A phenylalanine with a tyrosine right beside it marked one side of the binding site on this target, a polyketide cyclase from the Terrabacteria group. The starting design was a helical minibinder of 63 residues. All structures and binding effects here were computed and would need confirming by experiment.

Target: MIHVEVRIDIERPAGELFAYLEDAENNTSWLKGMRSARWTSPRPIAVGSTYEQRSHFLGRDIQTSFEVTRLEPGRLVTIESREGSSFPITVTRQVEPDGEGRSRVTEIVDGDASGFYSLATPLLRRMVKRNIQRDYGTLKRLLEG

Starting binder: MTPAERDLLRLIIEAATVLLRQGPKAAEGVMERIAERHPKQADGAKFFLLQAYQVAEDERERQ

That aromatic pair was target Phe116 and Tyr117. Binder helix 1 lay against Phe116, and helix 2 met the target loop at Leu58 and Gly59. Helix 3 ran across target Phe57, Leu124 and Met127 toward the basic side chains of Lys32, Arg130 and Arg134. Every edit was made in the binder, and each trial was compared with the parent, meaning the best design up to that point.

Leu8Arg/Ala27Trp was evaluated first, and the prediction was strongly unfavorable. Binder Leu8 had rested against target Phe116, while Ala27 only grazed target Leu58. The variant could not be placed reliably, so there were no new contacts to read. A charge in a hydrophobic contact or a bulky ring in an alanine's space could each have been responsible.

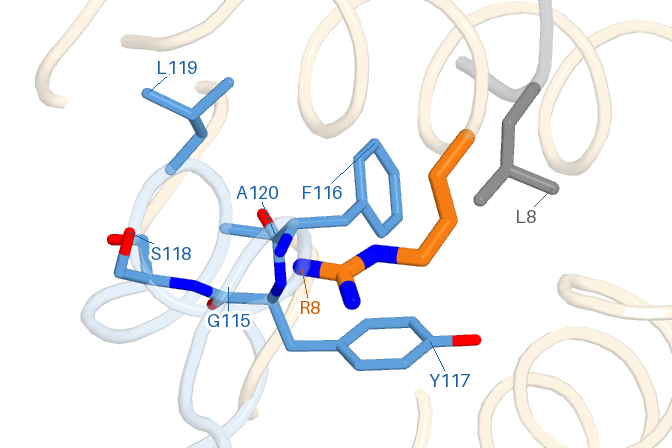
Leu8Arg overlaid on the parent's pose near target Phe116 and Tyr117, with the old side chain gray, the new one orange and target residues blue. Only one of the repeated predictions is pictured each time, with dashes for its possible hydrogen bonds; the description keeps to bonds found in a majority of the models.

When Gln41His was introduced, binding was predicted to stay about the same. Binder residue 41 kept its backbone hydrogen bond to target Tyr117, which needs no particular side chain. The glutamine's packing against that ring disappeared at little apparent cost, and the starting design remained the parent.

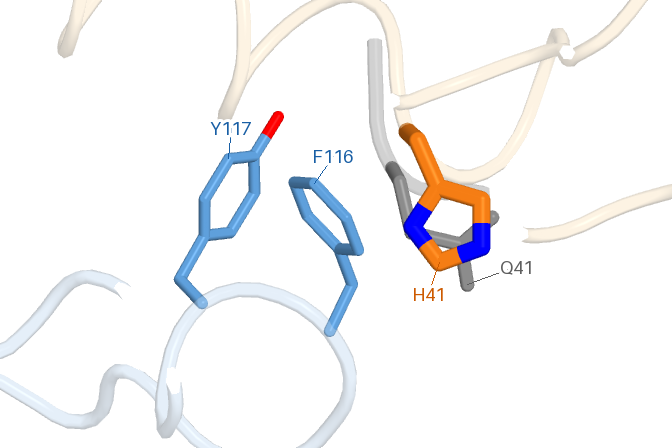
Gln41His beside target Phe116 and Tyr117.

Phe48Ile/Val55Trp probably impaired binding severely, going by the prediction. Binder Phe48 had covered target Leu123, Leu124 and Met127, whereas isoleucine reached Tyr117 and Leu124. Trp55 kept the valine's target partners, Met127 and Arg130, but binder Ala52 came away from Met127. Shrinking one side chain while enlarging another may have unseated the helix, and the pair was dropped.

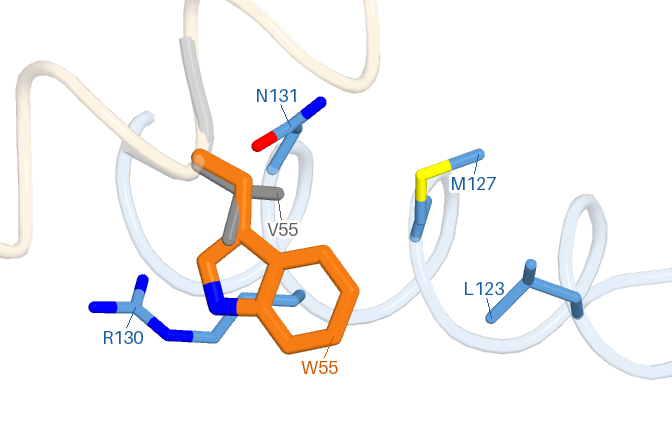
Val55Trp among target Leu123, Met127, Arg130 and Asn131.

Ile12Thr: a better predicted binder. The isoleucine had leaned on target Phe116, while threonine both touched target Tyr117 and hydrogen bonded to it. A small hydroxyl-bearing side chain plausibly suited a tyrosine, which offers a polar group as well as a ring. Farther off, binder Asp58 traded its salt bridge with target Arg130 for bridges to Lys32 and Arg134. Thr12 was carried forward.

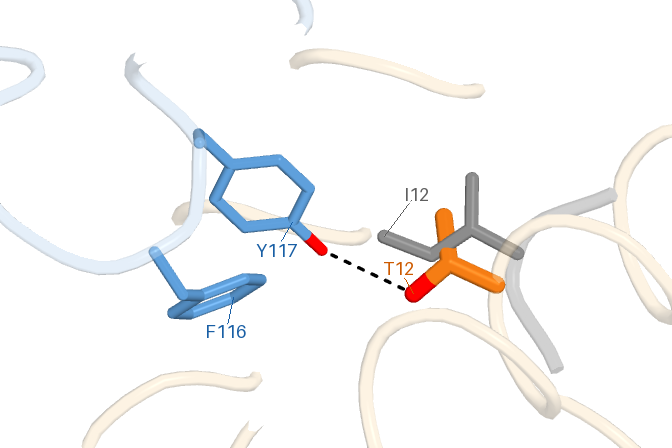
Ile12Thr next to target Phe116 and Tyr117.

With Leu19His made on this new parent, binding was expected to be badly compromised. Leucine had sat against target Phe57, and histidine contacted Leu58 instead. Binder Glu28 also lost its hydrogen bond to the backbone of target Gly59. The more polar ring seemed a poor substitute on this greasy patch, so Leu19 stayed.

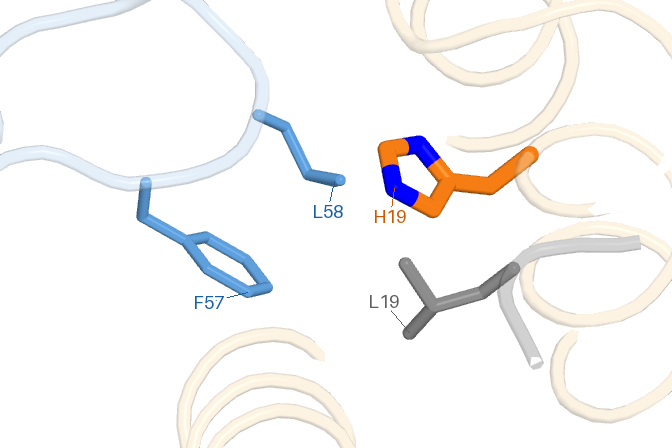
Leu19His with target Phe57 and Leu58.

With Glu28Gln/Glu57Arg in place, the modelled binder fell far short of the parent. Gln28 still lay against target Leu58 and Gly59 but lacked the hydrogen bond to the Gly59 backbone, perhaps because an amide is a weaker acceptor than a carboxylate. Binder Glu57 had brushed target Lys32, whereas arginine, sharing the lysine's charge, found no lasting partner. Neither edit was kept.

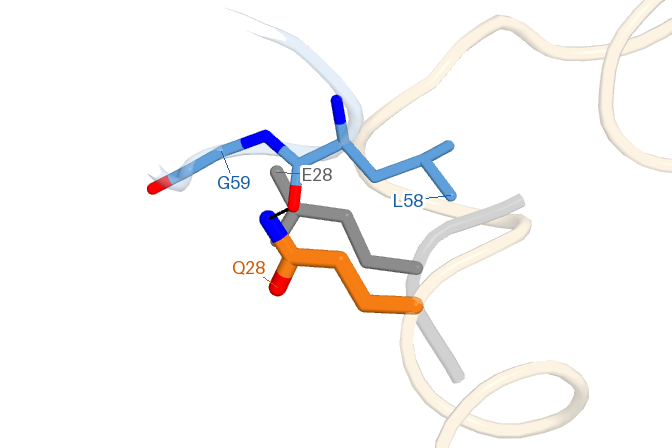
Glu28Gln at target Leu58 and Gly59.

Phe47Trp/Leu50Met was assessed next, and the computed call was heavily unfavorable. Trp47 retained target Phe87, Leu124 and Val128 and added Ile89, while Met50 stayed on target Phe57 as leucine had. Binder Asp43 slipped off target Ser86. Those contacts did not explain so large a drop, though the indole may have been too big for its pocket.

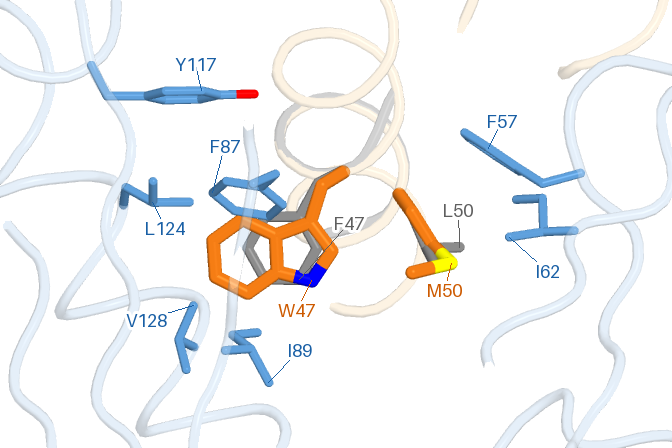
Phe47Trp/Leu50Met with target Phe57, Phe87, Ile89, Leu124 and Val128.

Once Glu32Asn/Glu59Asp was introduced, binding was predicted to improve. Binder Glu32 had hardly reached target Arg60, but asparagine hydrogen bonded to it. Asp59 kept the salt bridge to target Arg130 while giving up the glutamate's packing there. Elsewhere, binder Gln41 gained a hydrogen bond to the backbone of target Phe116. This trial alone could not divide the credit between the two shorter side chains, and both went into the parent.

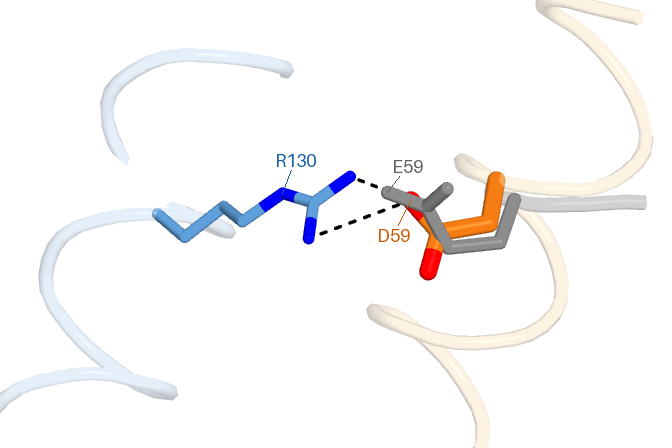
Glu59Asp facing target Arg130.

Leu49Val/Glu57Trp probably did serious harm to binding, as modelled. In the parent, Leu49 had contacted target Phe57 and Leu58, and binder Glu57 had by now formed a salt bridge with target Lys32. No dependable bound structure emerged for the variant. Valine's shorter reach and lower helix propensity were possible causes, as was the missing charge.

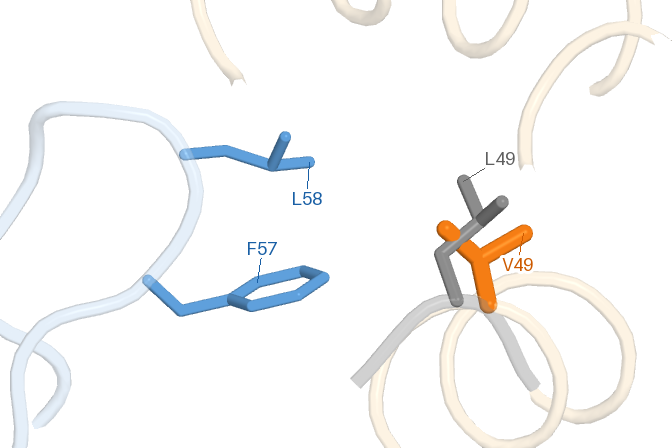
Leu49Val near target Phe57 and Leu58.

Gln41Val/Asp58Gln: a much worse binder by prediction. Valine could not replace the glutamine's hydrogen bond to the backbone of target Phe116 and made no consistent contact. Gln58 stayed against target Arg134 but reduced the salt bridge with Arg130 to a hydrogen bond. The whole binder shifted, and Thr12 lost its bond to target Tyr117, suggesting that one or both original residues had helped hold it in register.

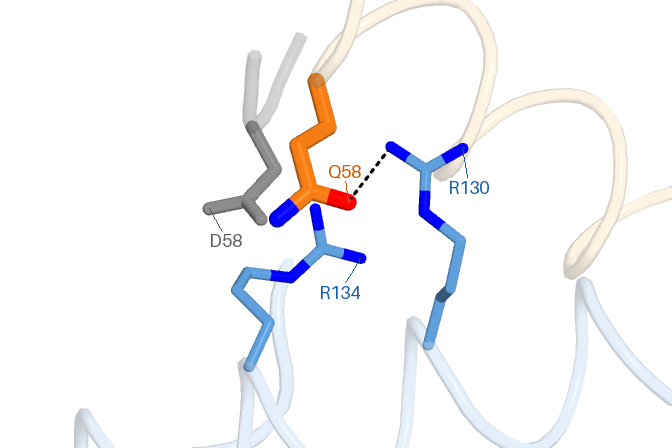
Asp58Gln with target Arg130 and Arg134.

When Leu9Met/Arg62Glu was made, binding was expected to be compromised. Locally it looked reasonable: Met9 settled on target Phe116, which leucine had only skimmed, and Glu62 removed a positive charge near target Arg130, though it scarcely touched that residue. However, binder Glu5 left target Phe116, and both Leu8's packing and Thr12's hydrogen bond to target Tyr117 vanished. Those losses may have outweighed the gains.

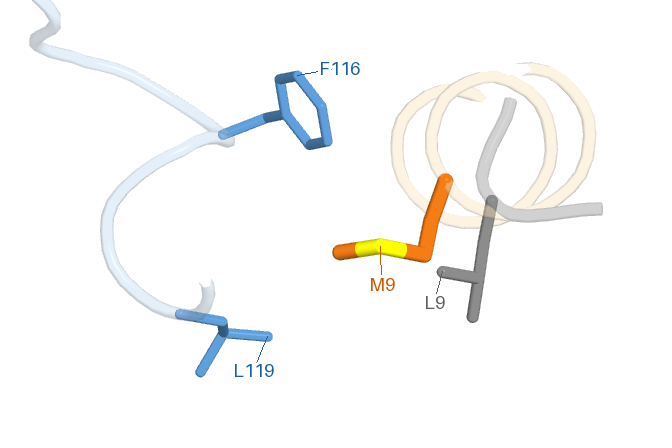
Leu9Met beside target Phe116 and Leu119.

Carrying Glu5Ala/Asp43Glu, the binder appeared to underperform the parent in the prediction. Alanine gave up the contact that Glu5 had made with target Phe116. The longer Glu43 lay against target Ser86, where aspartate had been marginal, but binder Gln41 lost its hold on Phe116. Thinner coverage of that phenylalanine was a plausible cause.

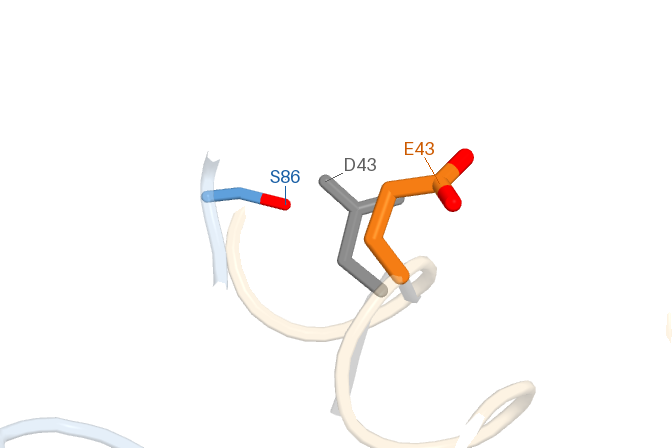
Asp43Glu next to target Ser86.

Gln41Tyr/Val55Arg was evaluated, and the predicted effect was sharply unfavorable. The edits replaced the glutamine bonded to target Phe116 and the valine seated on target Met127 and Arg130. The resulting complex was too uncertain to interpret, although an arginine directed at target Arg130 would be expected to meet repulsion.

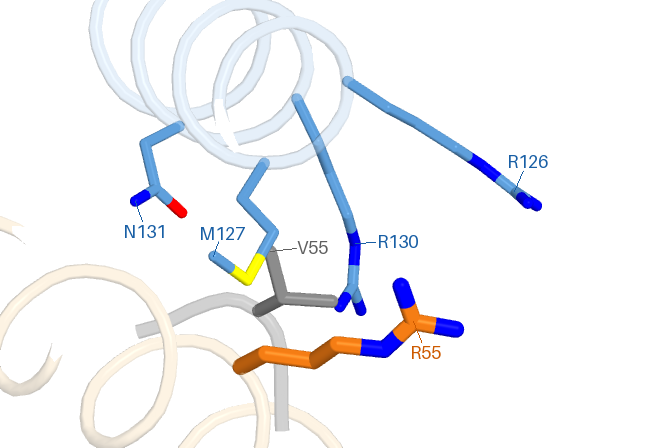
Val55Arg among target Arg126, Met127, Arg130 and Asn131.

On introducing Gln54Met/Arg62Gln, binding was computed to weaken. Binder Gln54 had touched target Lys32 and hydrogen bonded to Arg134, whereas methionine only packed against Lys32 and Asn131. Gln62 removed the like charge near target Arg130 but found no partner. The lost hydrogen bonding may have mattered, and once again a pair that replaced Arg62 was discarded.

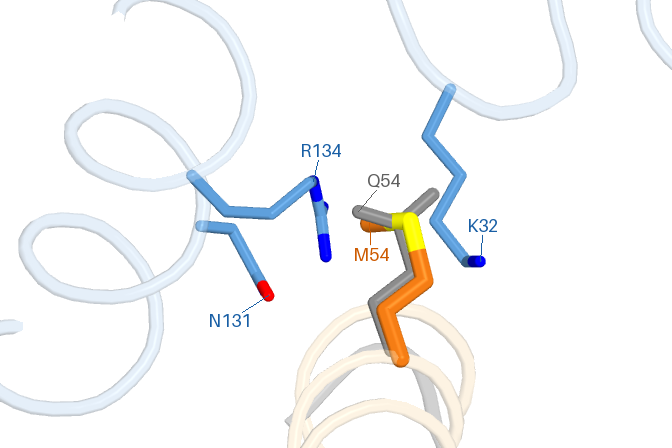
Gln54Met with target Lys32, Asn131 and Arg134.

Asp59Glu probably impaired binding, according to the prediction. This reversal left Asn32 in place, so it showed that Asp59 contributed in its own right. Glutamate kept the salt bridge to target Arg130 and regained packing there, yet binder Gln41 lost target Phe116, and Gln54 lost its backbone hydrogen bond to target Arg134. The shorter acid may have let helix 3 sit better along its length, and it was retained.

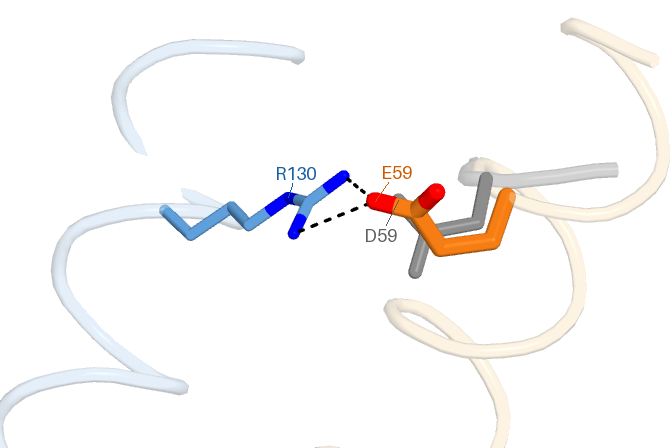
Asp59Glu opposite target Arg130.

Val55Ala: a far worse predicted binder. Alanine preserved the backbone hydrogen bond to target Asn131 but no longer reached Met127 or Arg130, and distant contacts with target Phe116 and Tyr117 went too. As a single edit, this tied the loss to position 55. Together with the tryptophan and arginine pairs, it suggested a need for a medium-sized nonpolar side chain.

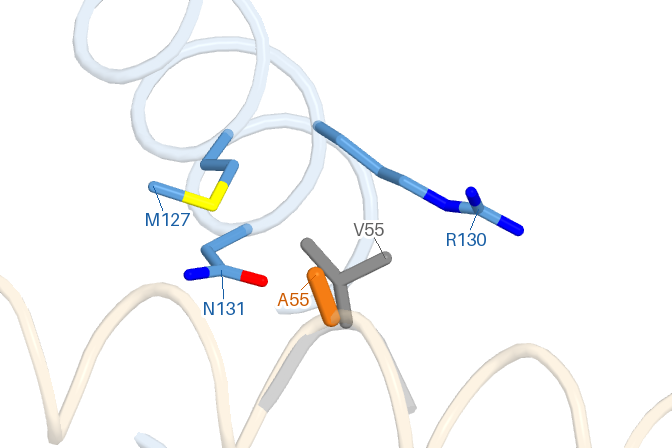
Val55Ala beside target Met127, Arg130 and Asn131.

With Gln41Glu/Lys46Leu made, binding was expected to improve. Binder Lys46 had only brushed target Phe57, Arg60 and Phe87, while leucine nestled among Phe57, Leu58, Arg60 and Ile62. It plausibly filled a hydrophobic patch while removing a positive charge beside an arginine. Glu41 kept the hydrogen bond and packing with target Phe116 and added Gly115. Neither edit was tried alone, and both were kept.

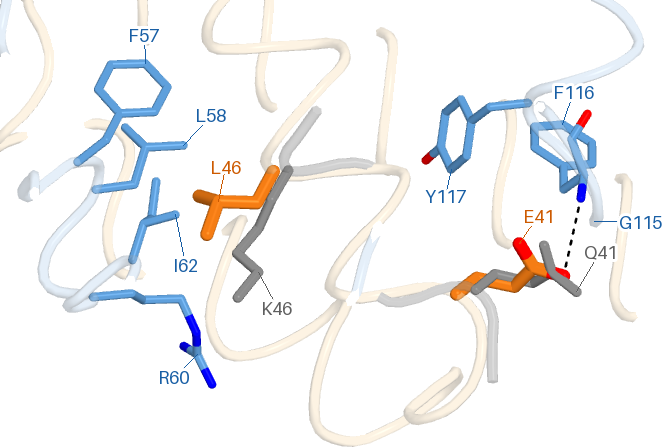
Gln41Glu/Lys46Leu with target Phe57, Leu58, Arg60, Ile62, Gly115 and Phe116.

The best design overall was therefore Ile12Thr/Glu32Asn/Gln41Glu/Lys46Leu/Glu59Asp. It was predicted to bind far better than the start, and its interface was modelled with confidence.

Final binder: MTPAERDLLRLTIEAATVLLRQGPKAAEGVMNRIAERHPKEADGALFFLLQAYQVAEDDRERQ

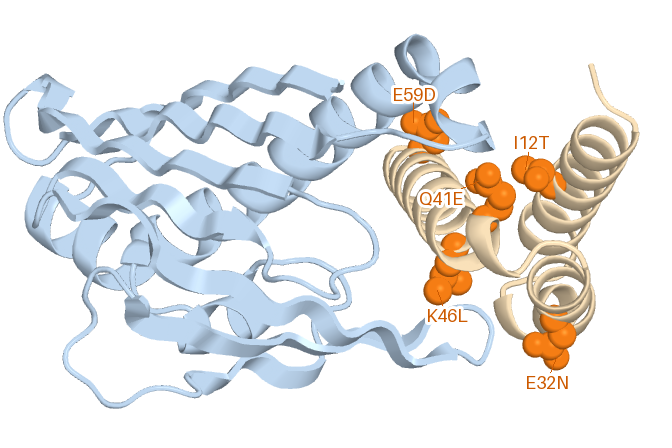
The final complex, with the target pale blue, the binder pale orange and the side chains changed from the start as orange spheres.

For this target, the predictions favored a closely fitted hydrophobic center. Binder Leu19, Leu46, Leu49 and Leu50 covered the region around target Phe57 and Leu58, while binder Phe47, Phe48 and Val55 met the target helix bearing Leu124 and Met127. Single edits supported Leu19 and Val55, and the evidence for the others came from pairs.

Around that center, they favored polar groups of suitable length: a small hydroxyl at binder position 12 for target Tyr117 and a short acid at 59 for target Arg130. With less certainty, they also favored binder Glu28 and Glu41 for the target backbone at Gly59 and Phe116, Asn32 for target Arg60, and Gln54 for target Arg134.

The changes to avoid, on these predictions, were trimming the central side chains or making them polar, swapping in tryptophan, and placing positive charge near the target's lysine and arginines. An extra local contact was not enough by itself, since several variants gained one, lost others farther along the interface and were predicted to bind less well.